# Designing an antibody Fv against a KilA-N/APSES-type domain

Our target is a KilA N-terminal/APSES-type HTH DNA-binding domain-containing protein from Cyanobacteriota, possibly just one domain of it.

Target sequence (residues written without a prefix): MDLDIPLHLILAAMSDEGGMFKKTSAADFCARWTLDKKGVAIDQRGYREASKALLSELTGYQTTSTNIWLSDRERTPELVEKYLTLVDLVWMAEKLKEKAVDDSAKDM

Starting Fv (heavy chain H: and light chain L:, each numbered sequentially): VH: EVQLEESGPELVKPGASVKISCKASGYTFTDHDINWLRQKPGQGLEWIGWVYRGNTSINEKFKDKATLTADTSSSIVYMHLSSLTSDDNAVYFCTRGESIRAFDYWGEGTLLTVSS VL: DILMTQTPLSLPVSLGDQASISCRSSQSLFLTKDIYLLEWYLQKPGQSPTLLIYKATSRASGVPDRFSGSGSGTDFTLKISRVEAEDLGVYYCFQSVDPPYTFGAGTKLEVK

In silico complex, binder last:
């Protein structure tokens, strides 16, 4: 496993006192990732279904639960938000690594 | 100007099938979805389904009743209704989806009458 | 399925009065940030419905400013500040956040 996420960001994502770091809601998480992972933009028909499926694949919960999280942040378990924040960090790191590789190829 | 032209009224016998059309004009057809809705006499509105870029979604209530298709080259959406009964008596509307899925343009409606 | 409950079902008014129509959903209509996928449509007698309000609070093009939408979560309101004869008809709220998409039963706005 080749993860380059700094330990302090991991600890902030798992902490109630993350300073400038904020846990993601399920809705905000899907606004960043559903298009990339499921091919459905937020303004397209099918967005809610794709977002429910994405969260279900990540968490193992049924779509009835993931629908609640998308609609009502206060009914979203804190551990789910912490987990999604970690996934968010991993996926952002993977995108940055891909960009660094592309930039190195350009220098060749 | 955006227009949705529905096919004309239909009078059919029980057990028959019908195909209602909605011809879109005045915009790039593939940039927007088309939805079908039903309004029974004296009643409210029900969503049947949508068509968008070769994909469809159908309200489970209508899965055995309605089939949606499109001909992109002619900008026409079709709704096929099968095994008709008097319960299917209604006006059927097509609509265009815009700006976070609002229905900004509506057809005039197609009256379907199923009688013996 | 998301149940949409409108009240009242019939709303008799005198022209010039303020009118207020409530729509409550069985689930939050939240999409993202401050966006709720709640719409209001007016169907005048013998006509197709027309869009009045989308995203709970945004007036559609050509809709007079006497129409205003408000609300969030599961509770939404349409207000007409001074009812005119052209405003008479049936008002429907509608959600498109989760399929099947559903309408309220309608509120008939009519003259006393």
């Amino acid at each position: 496993m080749d993860l380059d996420i700094p330990l302090h960001l991991i600890l902030a994502a798992m902490s109630d006192e993350g300073g400038m770091f904020k846990k993601t809601s399920a809705a905000d998480f899907c606004a960043r990732w559903t298009l990339d992972k499921k091919g459905v933009a937020i303004d397209q028909r099918g967005y809610r279904e794709a977002s429910k499926a994405l969260l279900s694949e990540l968490t193992g919960y049924q779509t009835t639960s993931t629908n609640i999280w998308l609609s009502d942040r206060e009914r979203t378990p804190e551990l789910v938000e912490k987990y999604l924040t970690l996934v968010d960090l991993v996926w952002m790191a993977e995108k940055l690594k891909e960009k660094a590789v592309d930039d190195s190829a350009k220098d060749m | 100007e955006v227009q949705l032209e529905e096919s004309g009224p239909e009078l059919v016998k029980p057990g028959a099938s019908v195909k209602i059309s909605c011809k879109a004009s005045g915009y790039t057809f593939t940039d927007h979805d088309i939805n079908w809705l039903r309004q029974k006499p004296g009643q409210g509105l029900e969503w049947i389904g949508w068509v968008y870029r070769g994909n469809t979604s159908i309200n489970e209530k209508f899965k055995d009743k309605a089939t949606l298709t499109a001909d992109t080259s002619s900008s026409i959406v079709y709704m096929h209704l099968s095994s008709l009964t008097s319960d299917d008596n209604a006006v059927y509307f097509c609509t265009r989806g815009e700006s976070i899925r609002a229905f900004d343009y509506w057809g005039e409606g197609t009256l379907l009458t199923v009688s013996s | 399925d998301i149940l949409m409950t409108q009240t009242p079902l019939s709303l008799p008014v005198s022209l010039g009065d303020q009118a207020s129509i409530s729509c409550r959903s069985s689930q939050s209509l939240f999409l993202t940030k401050d966006i709720y996928l709640l719409e209001w449509y007016l169907q005048k007698p013998g006509q197709s419905p027309t869009l009045l309000i989308y995203k709970a609070t945004s007036r559609a093009s050509g809709v007079p400013d006497r129409f205003s939408g408000s609300g969030s979560g599961t509770d939404f309101t349409l207000k007409i500040s001074r009812v005119e004869a052209e405003d008479l008809g049936v008002y429907y709220c509608f959600q498109s956040v989760d399929p099947p998409y559903t309408f309220g039963a309608g509120t008939k706005l009519e003259v006393k």

Every structure here, and every verdict on whether binding rises, falls or holds, is computed rather than measured.

## 1. L:Thr32Tyr

We begin in CDR-L1 with L:Thr32Tyr, which is expected to enhance affinity. The threonine rests against Ile42, in a target loop. Tyrosine keeps that contact and also reaches Ala31 on a helix, so its ring probably covers more nonpolar surface. CDR-H3 adjusts too: H:Ser99 engages Asp43 and Arg45, while H:Arg101 gives up its hydrogen bonds and its uncomfortable closeness to the positive Arg45. We carry this design forward as the running best.

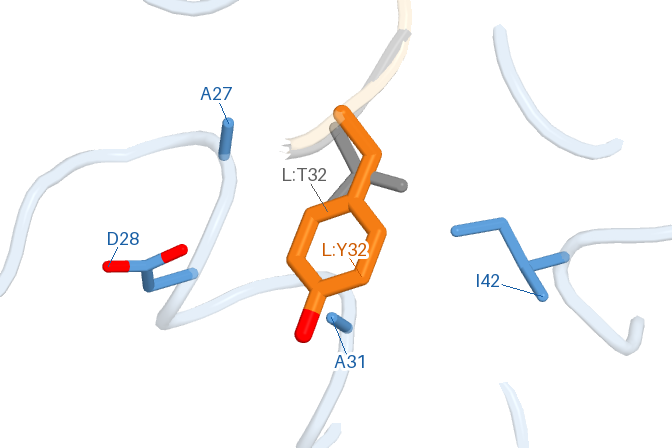
L:Thr32Tyr beside Ala27, Asp28, Ala31 and Ile42, with the old side chain gray, the new one orange and the target's residues blue. The close-ups each come from a single predicted structure, whose polar contacts are dashed; the description keeps to bonds found in a majority of the models.

## 2. L:Val97Glu

Now to CDR-L3, where L:Val97Glu is far inferior by the score. The valine only grazes Arg48, and you might imagine an acid pairing with that arginine. Yet the mutant yields no reliable model of the complex, so we have no contacts to explain the loss. One possibility is that a second negative charge beside L:Asp98 unsettles the loop. Valine stays.

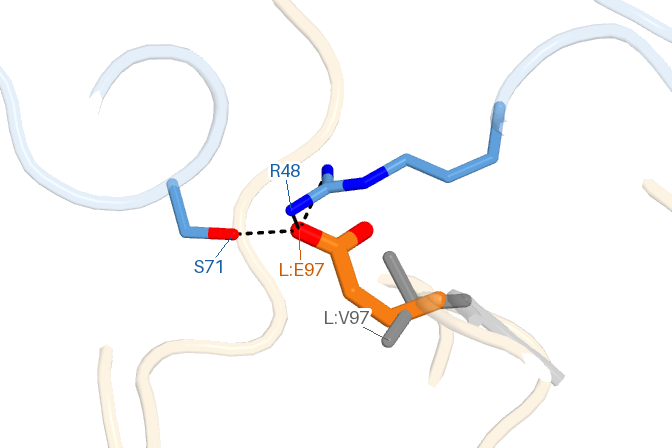
L:Val97Glu, shown with Arg48 and Ser71 of the target.

## 3. L:Val97Ile and L:Asp98Asn

This round pairs L:Val97Ile with L:Asp98Asn, and predicted affinity is essentially unchanged. Isoleucine sits more fully against Arg48 than valine did. Asparagine trades the aspartate's Arg48 contact and Lys52 salt bridge for hydrogen bonds to Lys52 and Asn67. The two mutations may each be harmless, or they may offset one another. We adopt neither.

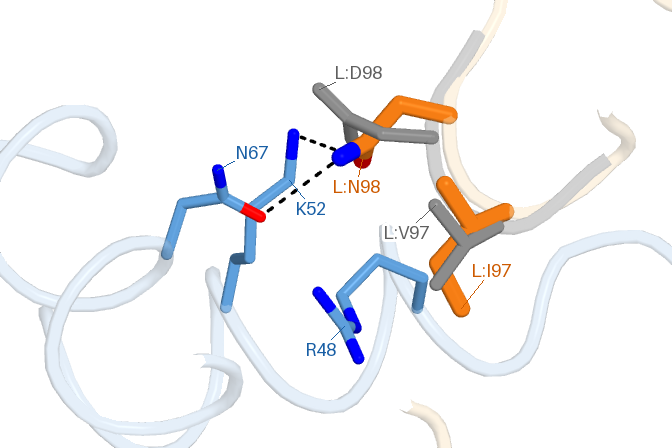
L:Val97Ile and L:Asp98Asn among Arg48, Lys52 and Asn67.

## 4. L:Tyr32Glu

Back in CDR-L1, L:Tyr32Glu is expected to reduce affinity sharply. We lose the ring that lay against Ala31 and Ile42, and no convincing bound arrangement emerges. A carboxylate is presumably a poor partner for that nonpolar patch, especially with the target's Asp28 nearby. That reading also fits the advantage of tyrosine over threonine, and we keep the tyrosine.

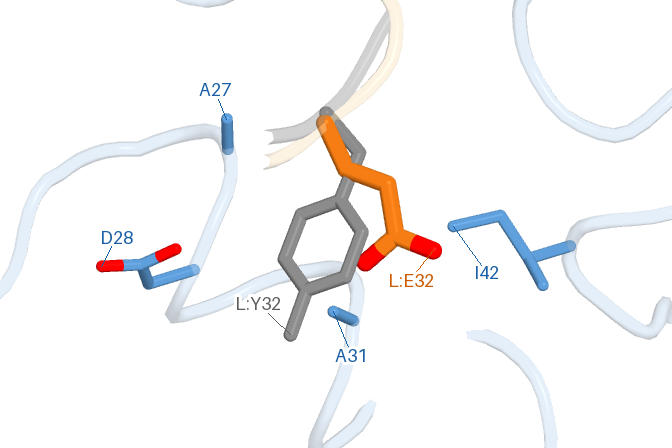
L:Tyr32Glu with Ala27, Asp28, Ala31 and Ile42.

## 5. H:Trp50Ile

H:Trp50Ile, in CDR-H2, proves much inferior by the score. The tryptophan lies against Arg45, and with isoleucine the binder cannot be placed with any confidence. An indole offers a broad, electron-rich face that suits an arginine's flat, positive tip. Isoleucine is hydrophobic but has no such face, which may be why it cannot stand in. The running best is unchanged.

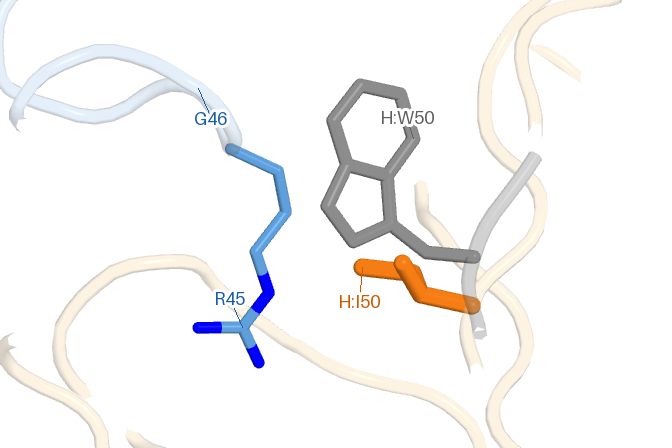
H:Trp50Ile next to Arg45 and Gly46.

## 6. H:Asn35Gln

Next we lengthen a CDR-H1 side chain with H:Asn35Gln, and affinity is predicted to fall. Asparagine hardly meets Arg45, whereas glutamine presses against it. Meanwhile, the hydrogen bonds from H:Ser99 to the Asp43 backbone and from L:Gln27 to Asn67 disappear. Both also went missing in round 3 without harm, so they are a weak explanation. Perhaps the longer side chain crowds the arginine. We retain asparagine.

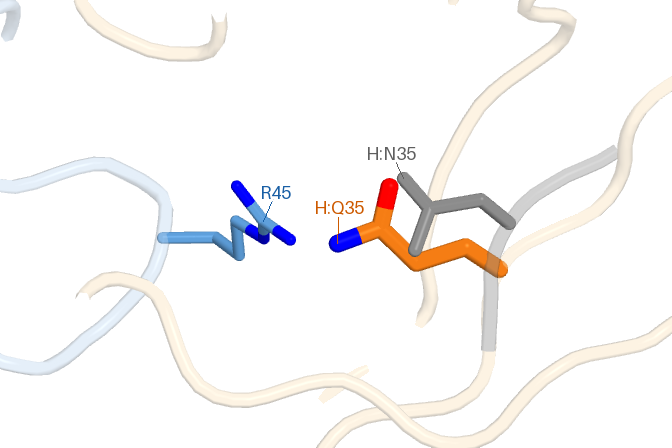
H:Asn35Gln alongside Arg45.

## 7. L:Ser96Asn

With L:Ser96Asn in CDR-L3, we get a design that is superior by the score. Serine is at the very edge of contact with Arg45, while asparagine reaches far enough to hydrogen-bond to it. An amide oxygen is a natural acceptor for arginine, and this bond plausibly outweighs the one lost between H:Ser99 and the Asp43 backbone. This becomes the running best, carrying L:Tyr32 and L:Asn96.

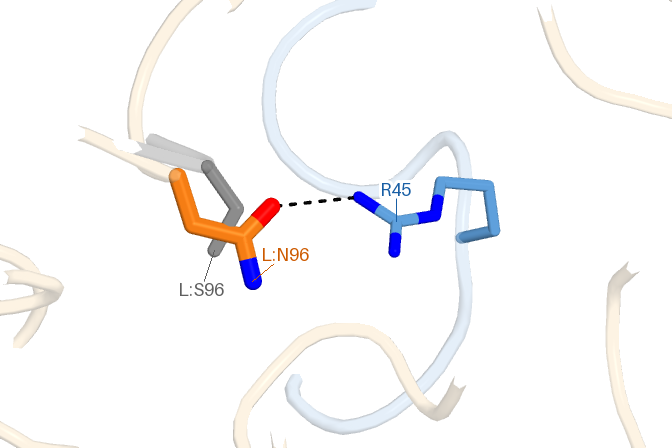
L:Ser96Asn and the target's Arg45.

## 8. H:Ser99Gly and L:Leu31Phe

Here we combine H:Ser99Gly in CDR-H3 with L:Leu31Phe in CDR-L1, and the pair is expected to enhance affinity. The serine leaned on Gln44; glycine instead hydrogen-bonds to Arg45 through its backbone, perhaps helped by its flexibility. Phenylalanine keeps leucine's partners, Ile42 and Tyr47, but offers them an aromatic ring.

Around them, H:Trp50 gains contact with Gly46, both H:Trp50 and H:Ser57 hydrogen-bond to Glu49, and L:Phe30 leaves Ala27. We cannot divide the credit between the mutations, and both join the running best.

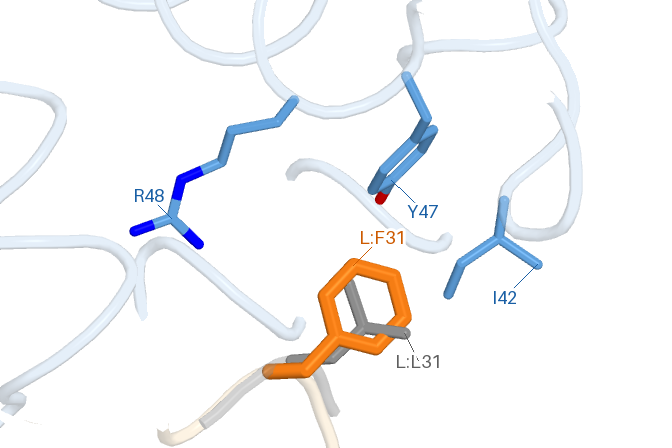
L:Leu31Phe with Ile42, Tyr47 and Arg48.

## 9. H:Ser57Arg and L:Ser28Thr

Together, H:Ser57Arg in CDR-H2 and L:Ser28Thr in CDR-L1 are expected to reduce affinity greatly. The arginine turns a hydrogen bond with Glu49 into a salt bridge, which sounds attractive. But H:Trp50 loses Gly46 and Glu49, and L:Gln27 loses Asn67. The threonine still touches Ser71, without serine's hydrogen bond to its backbone. New contacts from L:Tyr32 to Ala27 and Asp28 suggest that the binder has shifted. Either mutation could be responsible, and we discard both.

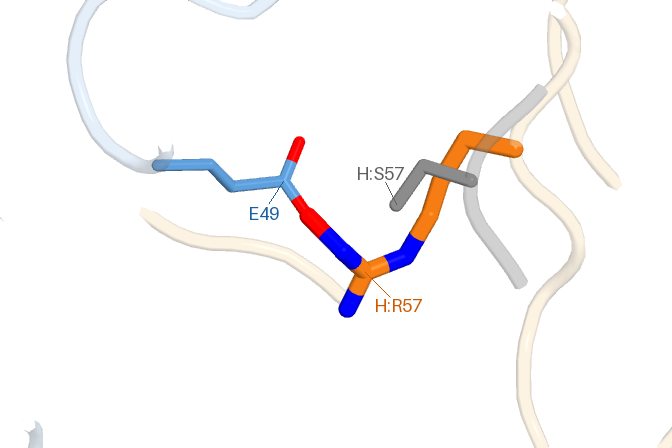
H:Ser57Arg facing Glu49.

## 10. H:Ile100Leu

Swapping isomers in CDR-H3 with H:Ile100Leu leaves us about level by the score. Isoleucine rests on Asp43, whereas leucine merely brushes Ile42. The hydrogen bonds from H:Trp50 and H:Ser57 to Glu49 vanish as well. Since the prediction holds steady, neither those bonds nor the Asp43 contact seems essential. The running best keeps isoleucine.

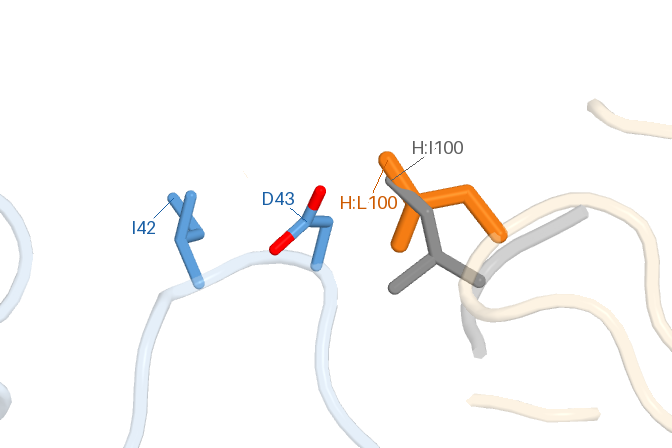
H:Ile100Leu near Ile42 and Asp43.

## 11. H:Gly97Trp and L:Phe31Met

We now try H:Gly97Trp in CDR-H3 with L:Phe31Met in CDR-L1, and the result is markedly inferior by the score. The glycine had no consistent target contact, and the phenylalanine lay against Ile42 and Tyr47. The double mutant gives no trustworthy complex to inspect. Tryptophan might distort a loop that has room only for glycine, but this round alone cannot separate that from the loss of the phenyl ring. Neither mutation is kept.

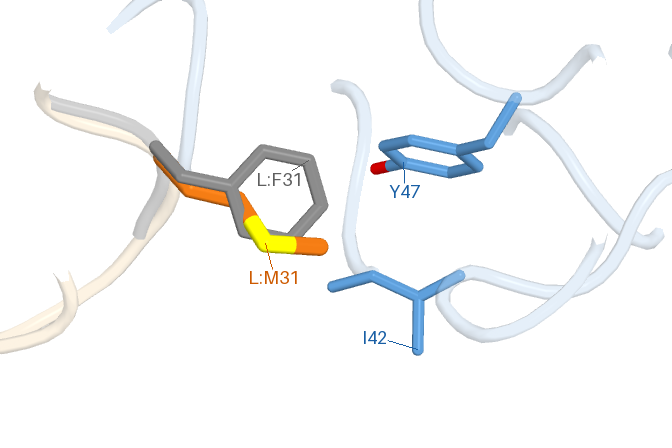
L:Phe31Met beside Ile42 and Tyr47.

## 12. H:Ile100Phe

H:Ile100Phe makes little difference to predicted affinity. The ring sits on Asp43, as isoleucine did. L:Tyr32 picks up Asp28, and the two hydrogen bonds to Glu49 again drop out at no evident cost. With three hydrophobic side chains performing alike, this CDR-H3 position appears indifferent to their exact shape. We stay with the running best.

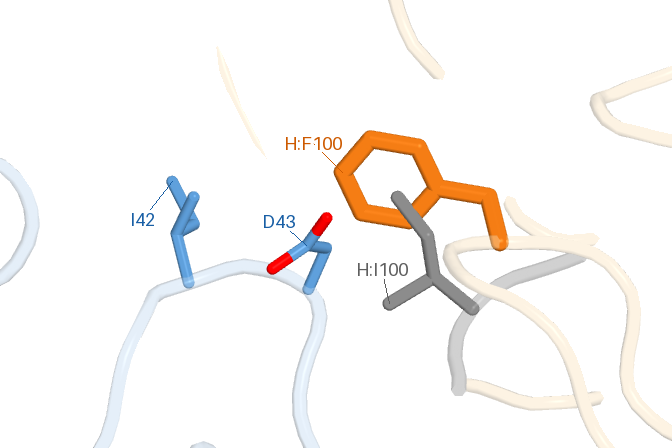
H:Ile100Phe with Ile42 and Asp43.

## 13. L:Phe31Met

Taken alone, L:Phe31Met is expected to reduce affinity. Methionine holds on to Ile42 but loses Tyr47, which both leucine and phenylalanine reached. H:Trp50 also lets go of Gly46 and Glu49, and L:Gln27 of Asn67. So this position seems to need a side chain that spans both hydrophobic partners, and phenylalanine remains. The setback is smaller than in round 11, which suggests that H:Gly97Trp added damage of its own there.

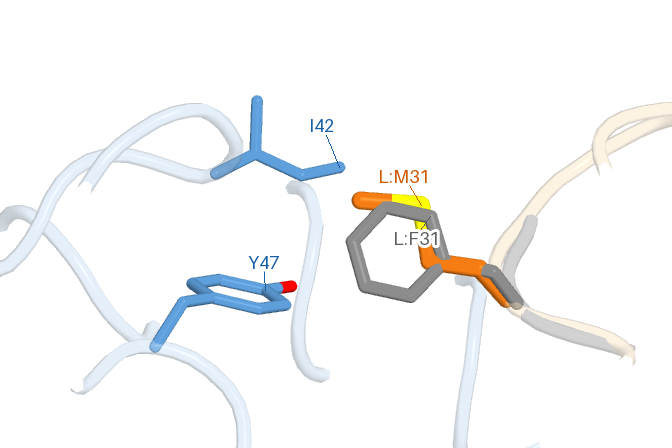
L:Phe31Met as a single mutation, with Ile42 and Tyr47.

## 14. H:Asp33Tyr and L:Phe30Ile

This round changes both first CDRs, through H:Asp33Tyr and L:Phe30Ile, and predicted affinity drops steeply. Tyrosine still touches Arg45 and hydrogen-bonds to its backbone, but the aspartate's salt bridge is gone. Isoleucine preserves the Ser71 contact and adds a backbone hydrogen bond to Arg48. Other bonds form too, yet H:Trp50 loses Gly46 and Glu49, and H:Tyr52 no longer rests on Gln44. Removing the arginine's charge partner is a plausible cause, though we have not isolated it. We set both mutations aside.

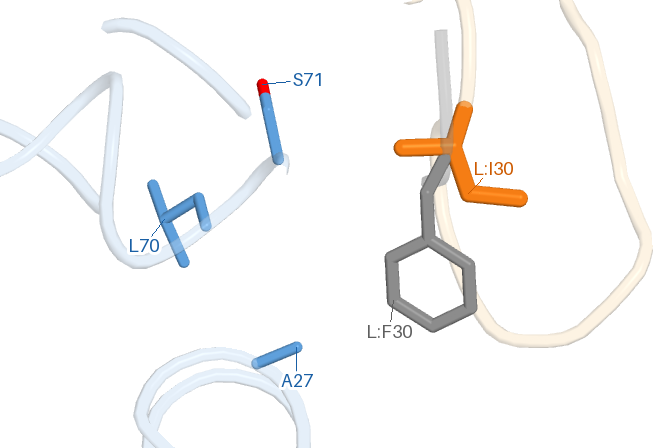
L:Phe30Ile among Ala27, Leu70 and Ser71.

## 15. L:Val97Met and L:Asp98Leu

In CDR-L3, the combination of L:Val97Met and L:Asp98Leu is inferior by the score, and by a wide margin. In the running best, the aspartate forms salt bridges with Arg48 and Lys52 and a hydrogen bond with Asn67. Leucine touches both basic residues but can make none of those bonds. Methionine settles against Arg48, while CDR-H2 sheds contacts with Gln44, Gly46 and Glu49.

Recall that asparagine, which can hydrogen-bond, was tolerated at L:98 in round 3. That hints at a need for polarity, although both rounds also changed L:97. We keep valine and aspartate.

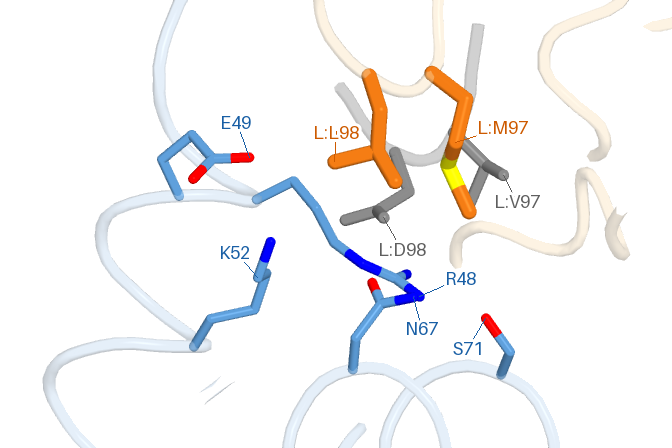
L:Val97Met and L:Asp98Leu with Arg48, Glu49, Lys52, Asn67 and Ser71.

## 16. H:Asn35Glu and H:Trp50Asp

Introducing two acids, H:Asn35Glu and H:Trp50Asp, is expected to reduce affinity severely. Each forms a salt bridge with Arg45. However, we give up the indole that covered Arg45 and Gly46 and bonded to Glu49, and H:Asp33 and H:Tyr52 stop pressing against the arginine. Like charges also draw close: H:Arg101 to Arg45, and L:Asp98 to Glu49. Read with rounds 5 and 6, this suggests that the arginine's snug, partly aromatic surroundings matter more than extra charge. The running best stands.

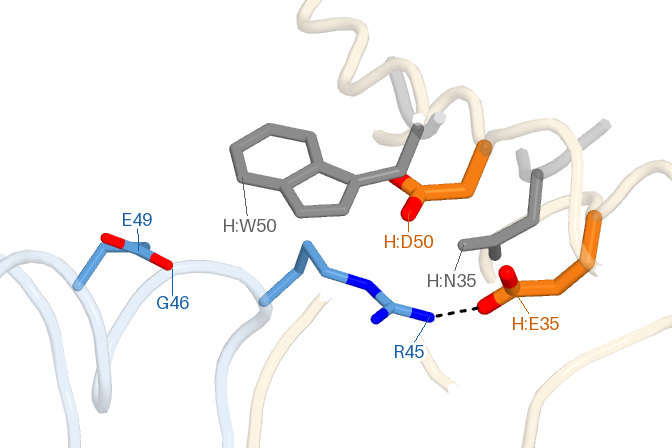
H:Asn35Glu and H:Trp50Asp around Arg45, Gly46 and Glu49.

## 17. L:Pro99Arg

L:Pro99Arg, in CDR-L3, comes out inferior by the score. Proline nestles against Arg48 and Glu49. Arginine makes a salt bridge with Glu49 but loses the Arg48 contact, and L:Asp98 ends up near the like charge of Glu49. H:Trp50 loses Gly46 and Glu49, and H:Ser57 loses Glu49. Proline's rigid ring may be holding the loop in a useful shape, so it stays.

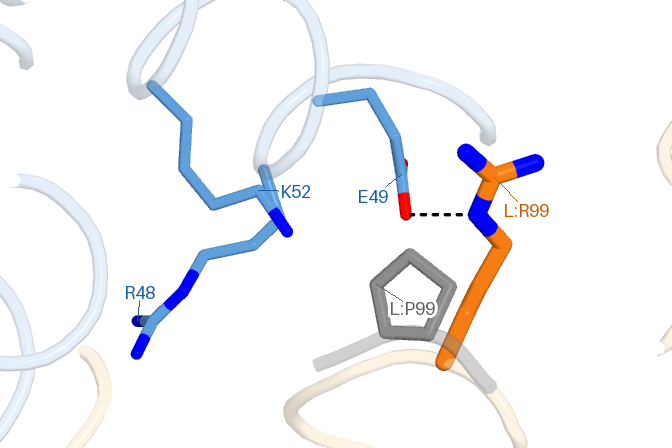
L:Pro99Arg with Arg48, Glu49 and Lys52.

## What this target wants from a binder

The overall best is the round 8 design, carrying L:Thr32Tyr, L:Ser96Asn, H:Ser99Gly and L:Leu31Phe. It is far superior to the start by the score, and its predicted interface is moderately confident.

Final sequence: VH: EVQLEESGPELVKPGASVKISCKASGYTFTDHDINWLRQKPGQGLEWIGWVYRGNTSINEKFKDKATLTADTSSSIVYMHLSSLTSDDNAVYFCTRGEGIRAFDYWGEGTLLTVSS VL: DILMTQTPLSLPVSLGDQASISCRSSQSLFFYKDIYLLEWYLQKPGQSPTLLIYKATSRASGVPDRFSGSGSGTDFTLKISRVEAEDLGVYYCFQNVDPPYTFGAGTKLEVK

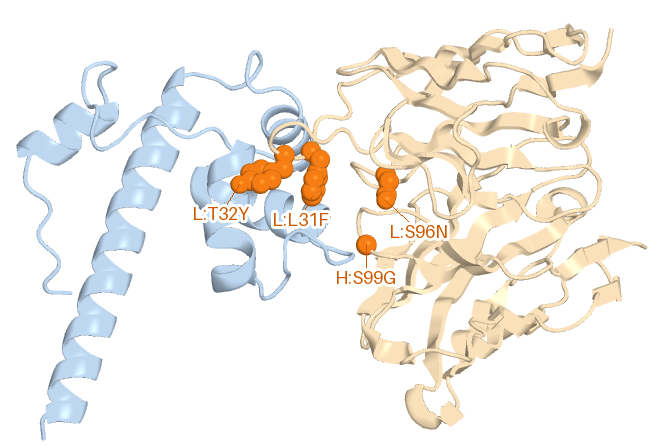
The whole final complex, with the target pale blue, the binder pale orange and the side chains that differ from the start as orange spheres.

First, the predictions favor enclosing the target's Arg45 with mixed chemistry. H:Asp33 supplies a negative charge, H:Trp50 and H:Tyr52 supply aromatic faces, and L:Asn96, L:Tyr101 and the H:Gly99 backbone supply hydrogen bonds.

Second, they favor aromatic rings on the nonpolar patch of Ala31, Ile42 and Tyr47, with phenylalanine at L:31 and tyrosine at L:32.

Third, they favor a polar side chain at L:98, here aspartate, facing Arg48, Lys52 and Asn67, flanked by a branched hydrophobic residue at L:97 and proline at L:99. H:100 is more forgiving, accepting isoleucine, leucine or phenylalanine.

They disfavor glutamate at L:32 or L:97, methionine at L:31, replacing H:Trp50, lengthening H:Asn35 and, less certainly, bulk at H:97. And be wary of adding salt bridges for their own sake: every design that gained one to Arg45 or Glu49 lost other contacts and is predicted to bind more weakly.